Interviewer: The target is a eukaryotic peptidylprolyl isomerase, possibly one domain of it. Its sequence: MWYIEILDAVPADECVTAEAGDFVSVHYRGQILDGMPFDNSYDRGQPIAFKLGSGQVIEGWDQGILGMCIGEKRKLTIPHELGYGEQGIGPIPPKATLIFYTELVDIGGKTKEKKIVRDEL
The binder is a minibinder of 94 residues. Its starting sequence: GFFLYIIFKNPKIKLYFWIIGNTATLEARIGDKTETKEMEVDDDFDVNDYDLLREIVEEFLEEIKDEVDEDDLEDYIFVGGLARNPDYLDRLLQ

In silico complex, binder last:
């Protein structure tokens, strides 16, 4: 089941929106549904950056990050068809449903006056 | 958790490194063959110590070198983030 939860919303009048073709920077934590975390960009100290909607990330991310505001946090529940499918990869078993907690930290060429984000402490 | 792709010019060689709990795993896929190695890491293992990560990878590459052309192992890059699309990564160094 594909499912998006907004965890930390941004008021609509303050939203700088991620669109297809934008270069976005996203912090995340990833895990298998009911599993242990397999990856965490915060421990790495850098978000991942990619061109939204271009297939540089799994499809669940291209769809789930579309329309996020800078500063917004979302929980993405991604069925395997939009993740790593029947084969899996590395620690991801076949047909795994994925959970990603995401935070959109920046969109290249689109500027928002950022608050100091409390979660960065 | 921590996940790292190790990307080679030859896309038939795929190498993944990840940490779950206190177990680090290296998995190489070379065509249809799979080679794995597990090791214990402590709670203060520094995922940003790239010299250490390279040493770990180089030791594993030495262990599997009979399965590949040595020239295919000479150059590689680290790419973090499991959410990345492996099909895109296969084209990154081409």
């Amino acid at each position: 089941m594909w499912y998006i939860e907004i965890l930390d919303a941004v008021p609509a009048d303050e939203c700088v929106t991620a669109e297809a073709g934008d270069f976005v920077s996203v912090h995340y934590r990833g895990q298998i549904l009911d599993g242990m975390p397999f990856d965490n960009s915060y421990d790495r100290g850098q978000p991942i950056a990619f061109k939204l909607g271009s297939g540089q990330v799994i499809e669940g991310w291209d769809q789930g990050i579309l329309g996020m505001c800078i500063g917004e946090k979302r929980k993405l529940t991604i069925p395997h068809e939009l993740g790593y499918g029947e084969q899996g990869i590395g620690p991801i078993p076949p047909k795994a449903t994925l959970i990603f907690y995401t935070e959109l930290v920046d969109i290249g060429g689109k500027t928002k006056e950022k608050k100091i984000v409390r979660d960065e402490l | 958790g921590f996940f790292l792709y190790i990307i080679f010019k030859n896309p038939k060689i795929k190498l993944y490194f990840w940490i779950i709990g206190n177990t680090a795993t290296l998995e190489a896929r070379i065509g249809d063959k799979t080679e794995t190695k597990e090791m214990e890491v402590d709670d203060d293992f520094d995922v940003n110590d790239y010299d250490l990560l390279r040493e770990i990878v180089e030791e594993f590459l030495e262990e599997i070198k009979d399965e590949v052309d040595e020239d295919d192992l000479e150059d590689y890059i680290f790419v973090g983030g499991l959410a990345r699309n492996p099909d895109y990564l296969d084209r990154l160094l081409q």
What does the site look like?

Designer: The target offers a largely nonpolar surface. Its Y28, I48, W61 and F100 lie close to one another, F38 and Y84 are nearby, and a loop runs through I89, G90, P91 and I92. D39 and R44 add charge at one side. The binder meets this with two strands, carrying F2, F3, Y5, Y16 and W18, and with a loop, L82 to N85, that leads into helix 3, where P86 and Y88 sit. Every structure and every effect on binding discussed here is computed; none has been measured.

Interviewer: Take E27L/L82K/N85L first. Would you expect it to loosen this binder's hold on the target?

Designer: E27, on strand 3, only grazes the target's G90. L82 rests against F38, Y84 and I92, and its backbone hydrogen-bonds to D39 and Y84. The N85 side chain bonds to the backbone of G55, while its own backbone pairs with Q56. Yes, the candidate is predicted to loosen the hold, and by a lot. The model can't place the new side chains reliably, so their contacts are unknown. Lysine probably puts a charge where a nonpolar side chain had been, but the three substitutions can't be separated. The working design is still the starting one.

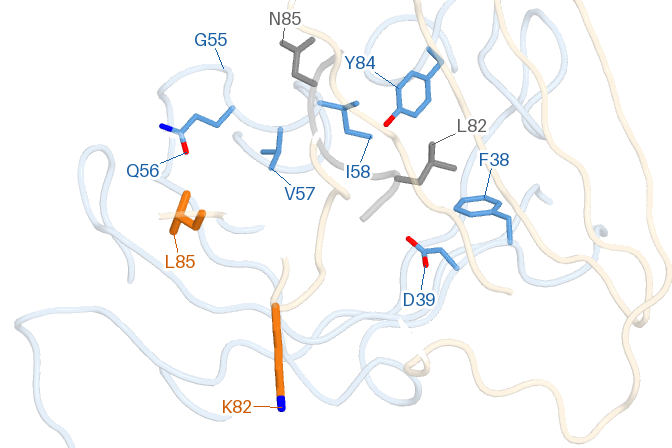
L82K and N85L laid onto the earlier design's pose, with old side chains gray, new ones orange, and target residues F38, D39, G55, Q56, V57, I58 and Y84 blue. The close-ups each come from a single predicted structure, whose polar contacts are dashed; the discussion ignores those that don't recur across predictions.

Interviewer: Consider A83I alone. Does it raise, lower or preserve binding?

Designer: A83 is a loop residue lying against the target's W61 and F100, with a backbone pairing to I58. The prediction is that A83I lowers binding, a plain loss. Yet I83 keeps the I58 pairing, adds contact with I48 and V57, and gains a backbone bond to the target's Y84. Meanwhile F3 loses its backbone bond to D39. Perhaps the bulkier side chain fits only by disturbing its surroundings. The working design keeps A83.

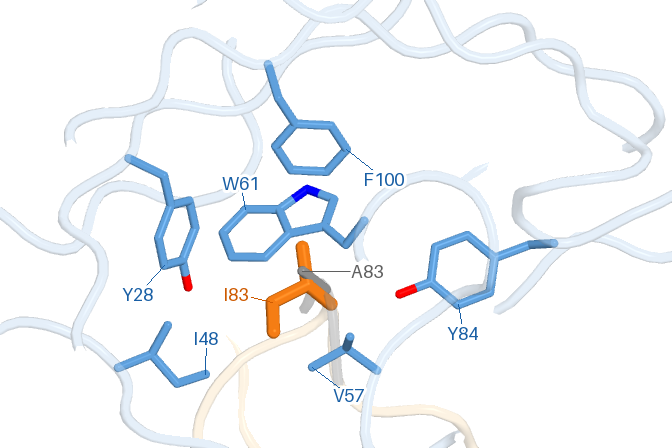
A83I beside target residues Y28, I48, V57, W61, Y84 and F100.

Interviewer: Had the designers chosen Y5M/G81N/A83L, would the binder have held on more firmly?

Designer: Y5, on strand 1, sits against I89. G81 merely skims Y28, D39, R44 and I48, and A83 is as before. The prediction is less firmly, by a large margin. M5 still meets I89, N81 hydrogen-bonds to Y28, and L83 reaches Y28, I48, I58, W61 and F100. The binder's R29 also gains bonds to the backbone of Q87 and G88. Against that, F2 loses its backbone pairing with F38 and its contact with R44, and F3 loses its bond to D39. Those losses may matter more than the gains, though no single substitution can be blamed. Nothing is carried forward.

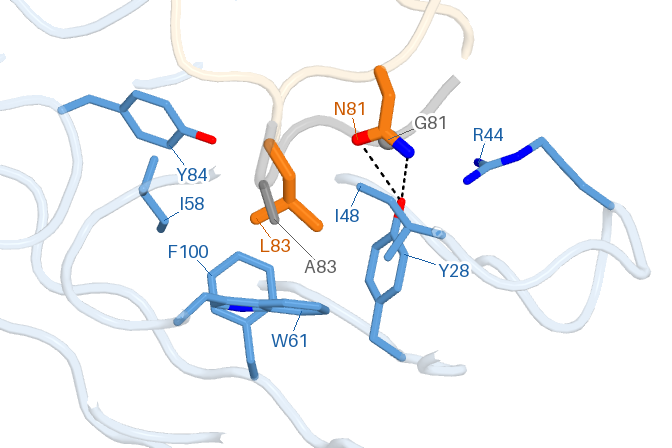
A83L and G81N beside target residues Y28, R44, I48, I58, W61, Y84 and F100.

Interviewer: If you tried I19E/E27F/A83K, what outcome for binding would you anticipate?

Designer: I19, on strand 2, just brushes F38, and E27 grazes G90. A83 is the residue facing W61 and F100. I'd anticipate a decline, and the predicted drop is large. The modelled pose is too uncertain to give new contacts. Two of the changes bring charge to a mostly nonpolar surface, which may contribute, but the trio can't be untangled. The working design is unchanged.

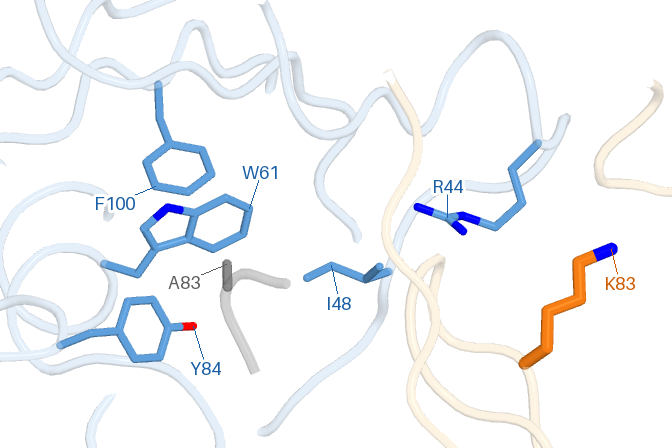
A83K laid onto the earlier design's pose, beside target residues R44, I48, W61, Y84 and F100.

Interviewer: Might the F2I/Y5R/P86V variant be expected to bind more poorly?

Designer: F2 pairs with F38 through its backbone and lies against R44. Y5 covers I89, and P86, at the start of helix 3, touches Y84 and I89. Yes, much poorer binding is expected. Again there is no reliable placement to read contacts from. All three substitutions remove a ring, which could cost contact surface, but their shares are unknown. The candidate is dropped.

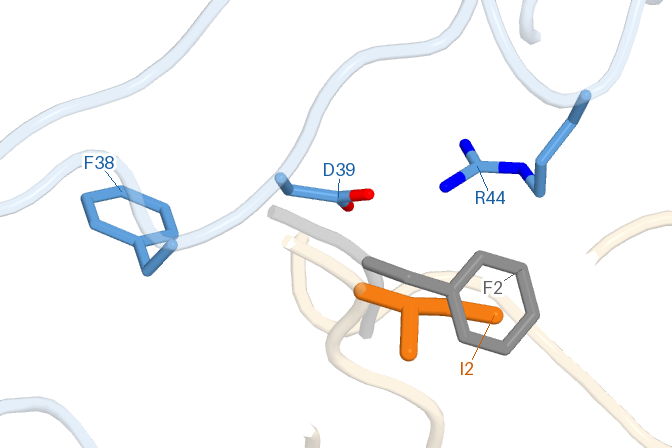
F2I beside target residues F38, D39 and R44.

Interviewer: How would you characterise the impact of F3R, on its own, on the bound state?

Designer: F3 lies against D39 and P91, and its backbone bonds to D39 and R44. The bound state is predicted to be strongly destabilised, and this time one substitution accounts for it. The model gives no trustworthy position for R3. A likely reason is that a charged, flexible chain poorly replaces an aromatic ring beside a proline. F3 stays.

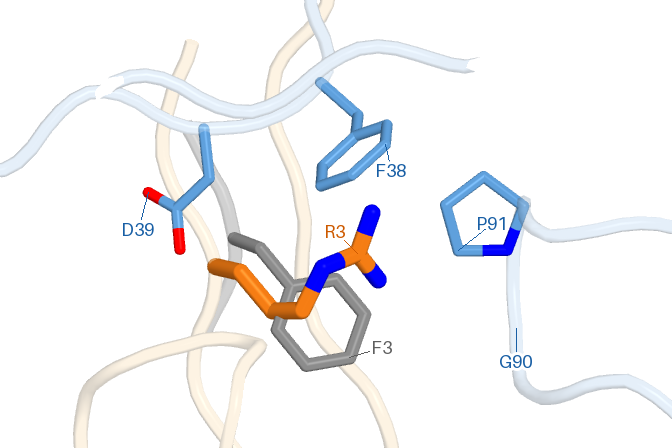
F3R beside target residues F38, D39, G90 and P91.

Interviewer: Back to position 83, with A83P. Would you expect it to loosen the hold?

Designer: The alanine touches W61 and F100 and pairs with I58 through its backbone. No, the substitution is predicted to tighten the hold, a plain improvement. P83 keeps the I58 pairing and adds contact with Y28, although R84 loses its backbone bond to the target's Y84. The inference is that a compact, nonpolar ring suits this aromatic surface. A83P is carried forward, so the working design now has P83.

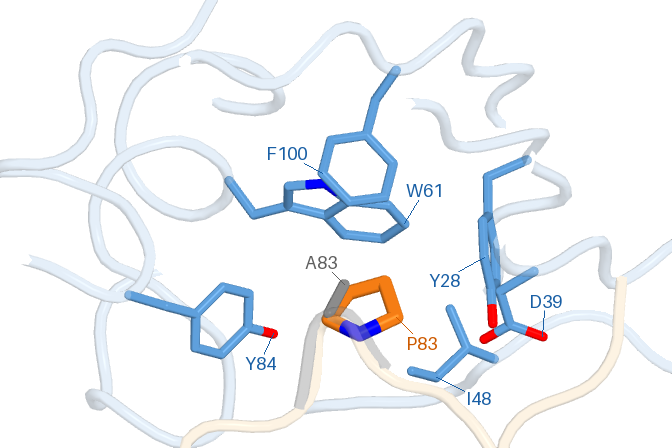
A83P beside target residues Y28, D39, I48, W61, Y84 and F100.

Interviewer: Consider P83L in that new background. Does it raise, lower or preserve binding?

Designer: P83 touches Y28, W61 and F100 and pairs with I58. Leucine is predicted to lower binding, and by a lot. The contact list doesn't explain this: L83 keeps all of those contacts, adds I48 and V57, and gains a backbone bond to the target's Y84, as does R84. The only listed loss is L82's contact with D39. Extra contact at this position evidently doesn't ensure a better prediction. P83 remains.

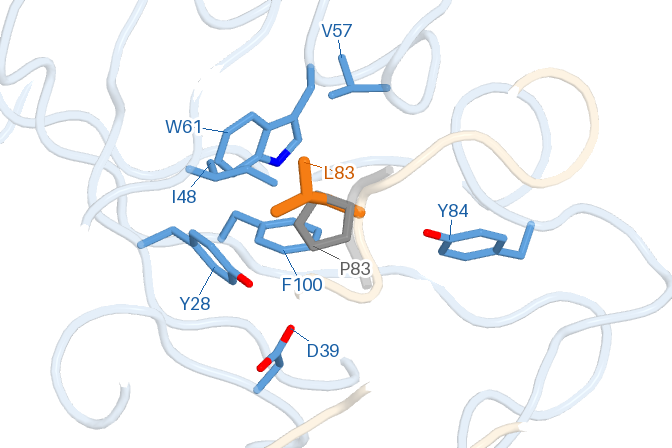
P83L beside target residues Y28, D39, I48, V57, W61, Y84 and F100.

Interviewer: Had the designers chosen F2Y/G81L/P86L, would the binder have held on more firmly?

Designer: F2 pairs with F38 and rests on R44, G81 skims several target residues, and P86 meets Y84 and I89. No, it is predicted to hold far less firmly. The new chains have no dependable modelled position. G81L puts bulk where there was no side chain, a possible source of crowding, but the other two changes could be equally to blame. The working design stands.

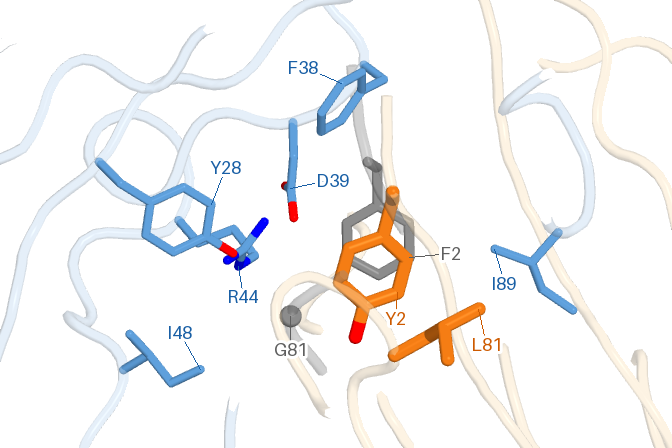
F2Y and G81L beside target residues Y28, F38, D39, R44, I48 and I89.

Interviewer: If you tried R84Y alone, what outcome would you anticipate?

Designer: R84 is a loop residue lying against I48. I'd anticipate essentially no change in predicted binding. Y84 on the binder still covers I48, its side chain bonds to the backbone of A49, and its backbone bonds to the target's own Y84. Elsewhere, I20 reaches F38 and N48 bonds to the backbone of D43. Those additions look helpful, and the contacts don't show why they bring no gain. The working design keeps R84.

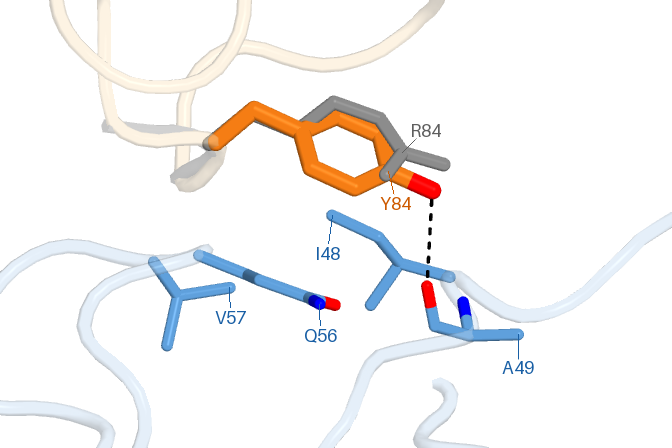
R84Y beside target residues I48, A49, Q56 and V57.

Interviewer: Might F3Y/W18F/G81L be expected to bind more poorly?

Designer: F3 touches D39 and P91, W18 on strand 2 covers G90 and P91, and G81 is at the edge of the contact area. Yes, much poorer binding is expected. No settled pose emerges, so the new contacts can't be described. Phenylalanine is smaller than tryptophan and may cover G90 and P91 less well, but that is one possibility among three. None of it is kept.

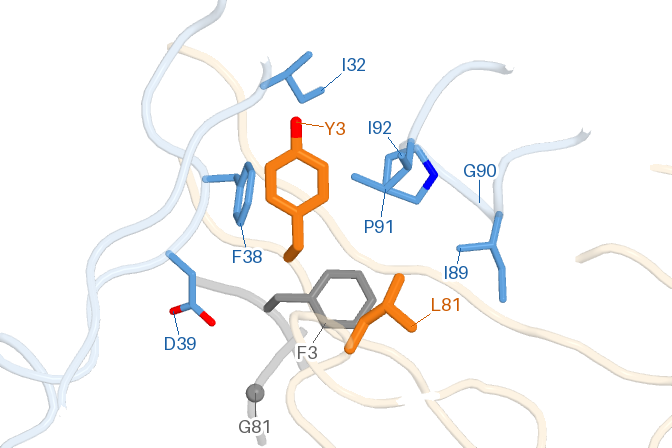
F3Y and G81L beside target residues I32, F38, D39, I89, G90, P91 and I92.

Interviewer: How would you characterise the impact of Y5D/L82M/Y88R?

Designer: Y5 covers I89, Y88 on helix 3 lies against Q56, and L82 now touches F38, D39, Y84 and I92. The bound state is predicted to be strongly destabilised. M82 reproduces every L82 contact, backbone bonds included. D5 has no lasting contact, and R88 only skims S54, G55 and Q56. Losing two aromatic rings is the likelier cause, though the candidate doesn't prove it. The working design is as before.

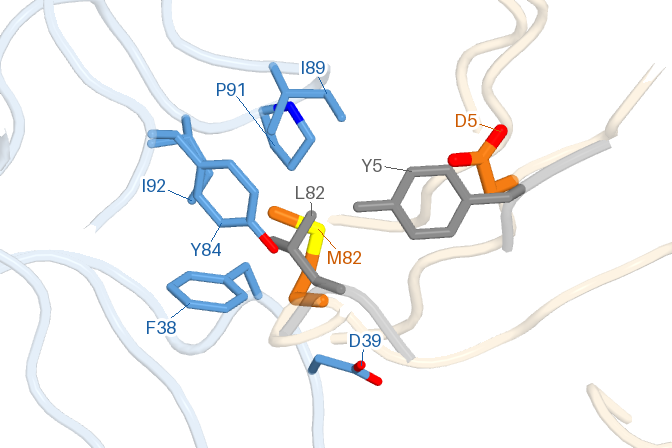
L82M and Y5D beside target residues F38, D39, Y84, I89, P91 and I92.

Interviewer: Would you expect F3L/Y5F/L82F to loosen the hold?

Designer: The three old residues cover D39 and P91, I89, and the F38 to I92 region respectively. Yes, it is predicted to loosen it greatly. F5 still meets I89, and F82 adds P91 to its contacts, but its backbone now bonds to Y28 and D39, not Y84. L3 loses steady contact altogether, and I20 moves from M36 to P91. The loss at position 3 may weigh most, since leucine lacks the aromatic ring, but the candidate can't isolate it. All three revert.

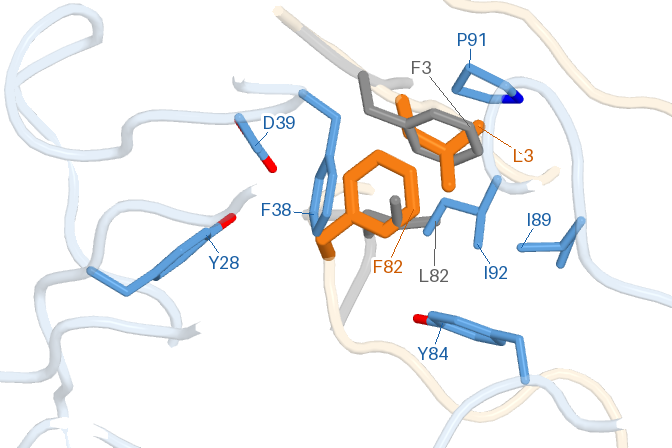
L82F and F3L beside target residues Y28, F38, D39, Y84, I89, P91 and I92.

Interviewer: Consider G1N/G81V/L82F. Does it raise, lower or preserve binding?

Designer: G1 brushes residues 37 to 40 of the target, G81 skims its surroundings, and L82 is as described. The candidate is predicted to lower binding, again by a lot. N1 bonds to the backbone of P37, V81 only grazes Y84 and I89, and F82 adds P91 but keeps just one backbone bond, to Y28. F3 shifts toward I89 and G90. F2 loses its contacts with F38 and R44, and F3 its bond to D39. Added bulk at 81 and 82 may push the first strand out of place, though which change does so is unclear. The working design holds.

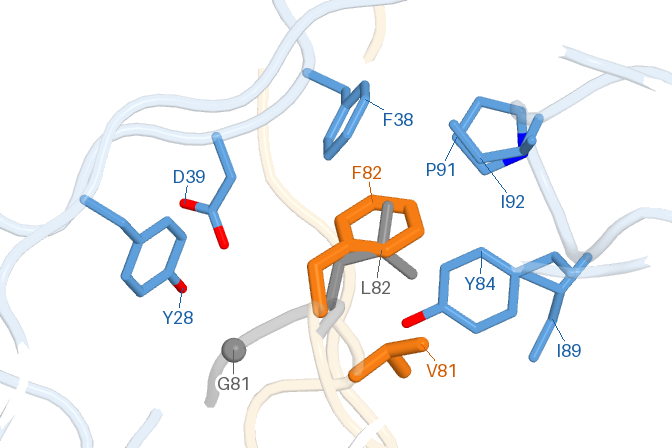
L82F and G81V beside target residues Y28, F38, D39, Y84, I89, P91 and I92.

Interviewer: Had the designers chosen I7V/L82M/R84Y, would the binder have held on more firmly?

Designer: I7, on strand 1, has no steady contact with the target. L82 touches F38, D39, Y84 and I92, and R84 lies against I48. Yes, more firmly: a plain predicted gain. V7 still makes no contact. M82 keeps the leucine's contacts and backbone bonds and adds I89, while the binder's Y84 covers I48 and bonds to the backbone of A49. Methionine's longer, nonpolar chain may account for the reach to I89. R84Y alone changed little, so the gain comes from the other changes or from the combination. All three are carried forward, alongside P83.

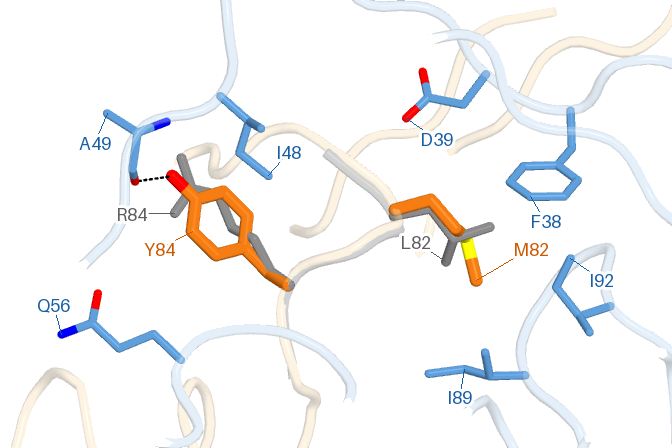
L82M and R84Y beside target residues F38, D39, I48, A49, Q56, I89 and I92.

Interviewer: If you tried G1R/F3N/P83M on that design, what would you anticipate?

Designer: G1 brushes the 37 to 40 stretch, F3 covers D39 and P91, and P83 touches Y28, I48, W61 and F100. I'd anticipate a decline, and a large one is predicted. R1 pairs with F38 through its backbone, and M83 adds V57 and a backbone bond to the target's Y84. N3 bonds to the backbone of F38 but no longer meets P91. M82 loses its backbone bond to the target's Y84, and the binder's Y84 loses its bond to A49. Replacing an aromatic ring with a small polar chain at position 3 is a plausible cause, but not an isolated one. The working design is unchanged.

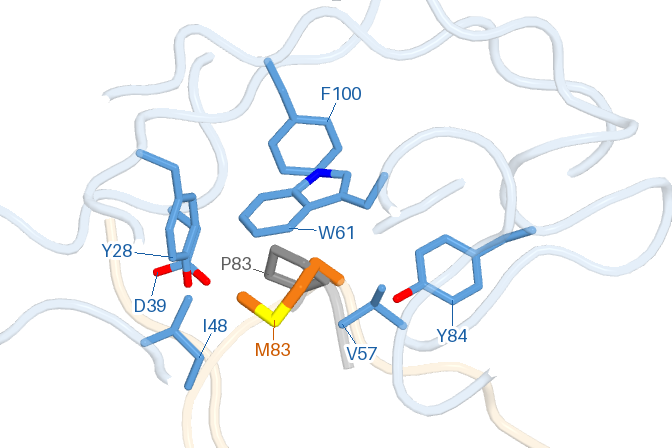
P83M beside target residues Y28, D39, I48, V57, W61, Y84 and F100.

Interviewer: Which design is the overall best, then?

Designer: The one carrying I7V, L82M, A83P and R84Y, with a confidently modelled interface and predicted binding far better than the start's. Its sequence: GFFLYIVFKNPKIKLYFWIIGNTATLEARIGDKTETKEMEVDDDFDVNDYDLLREIVEEFLEEIKDEVDEDDLEDYIFVGGMPYNPDYLDRLLQ

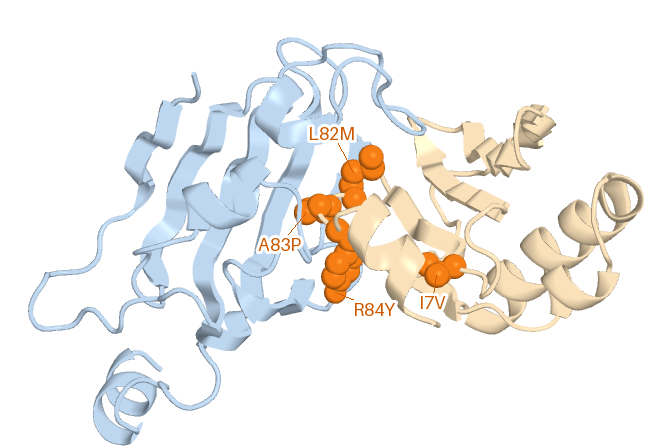
The whole final complex, target pale blue and binder pale orange, with the side chains that differ from the start as orange spheres.

Interviewer: What does this target want from a binder?

Designer: The predictions favor a compact, nonpolar residue at 83, facing Y28, W61 and F100. Proline is best there; isoleucine and leucine each do worse alone, despite touching more. At 82 they favor a flexible nonpolar chain, leucine or methionine, against F38, Y84 and I92. Lysine and phenylalanine appear there only in failed combinations. At 84, tyrosine is at least tolerated.

Position 3 wants phenylalanine against D39 and P91. Arginine fails there by itself, while tyrosine, leucine and asparagine fail only in company. Keeping F2, Y5, W18, P86 and Y88 looks prudent, as does keeping N85 for its bonds to G55 and Q56, but every change at those positions came with others, so the evidence is weaker. The same doubt covers G81, where each larger residue was part of a failed candidate.

What to avoid is charge in place of the nonpolar contacts, and bulk at 83. A longer contact list is no guarantee of a better predicted binder.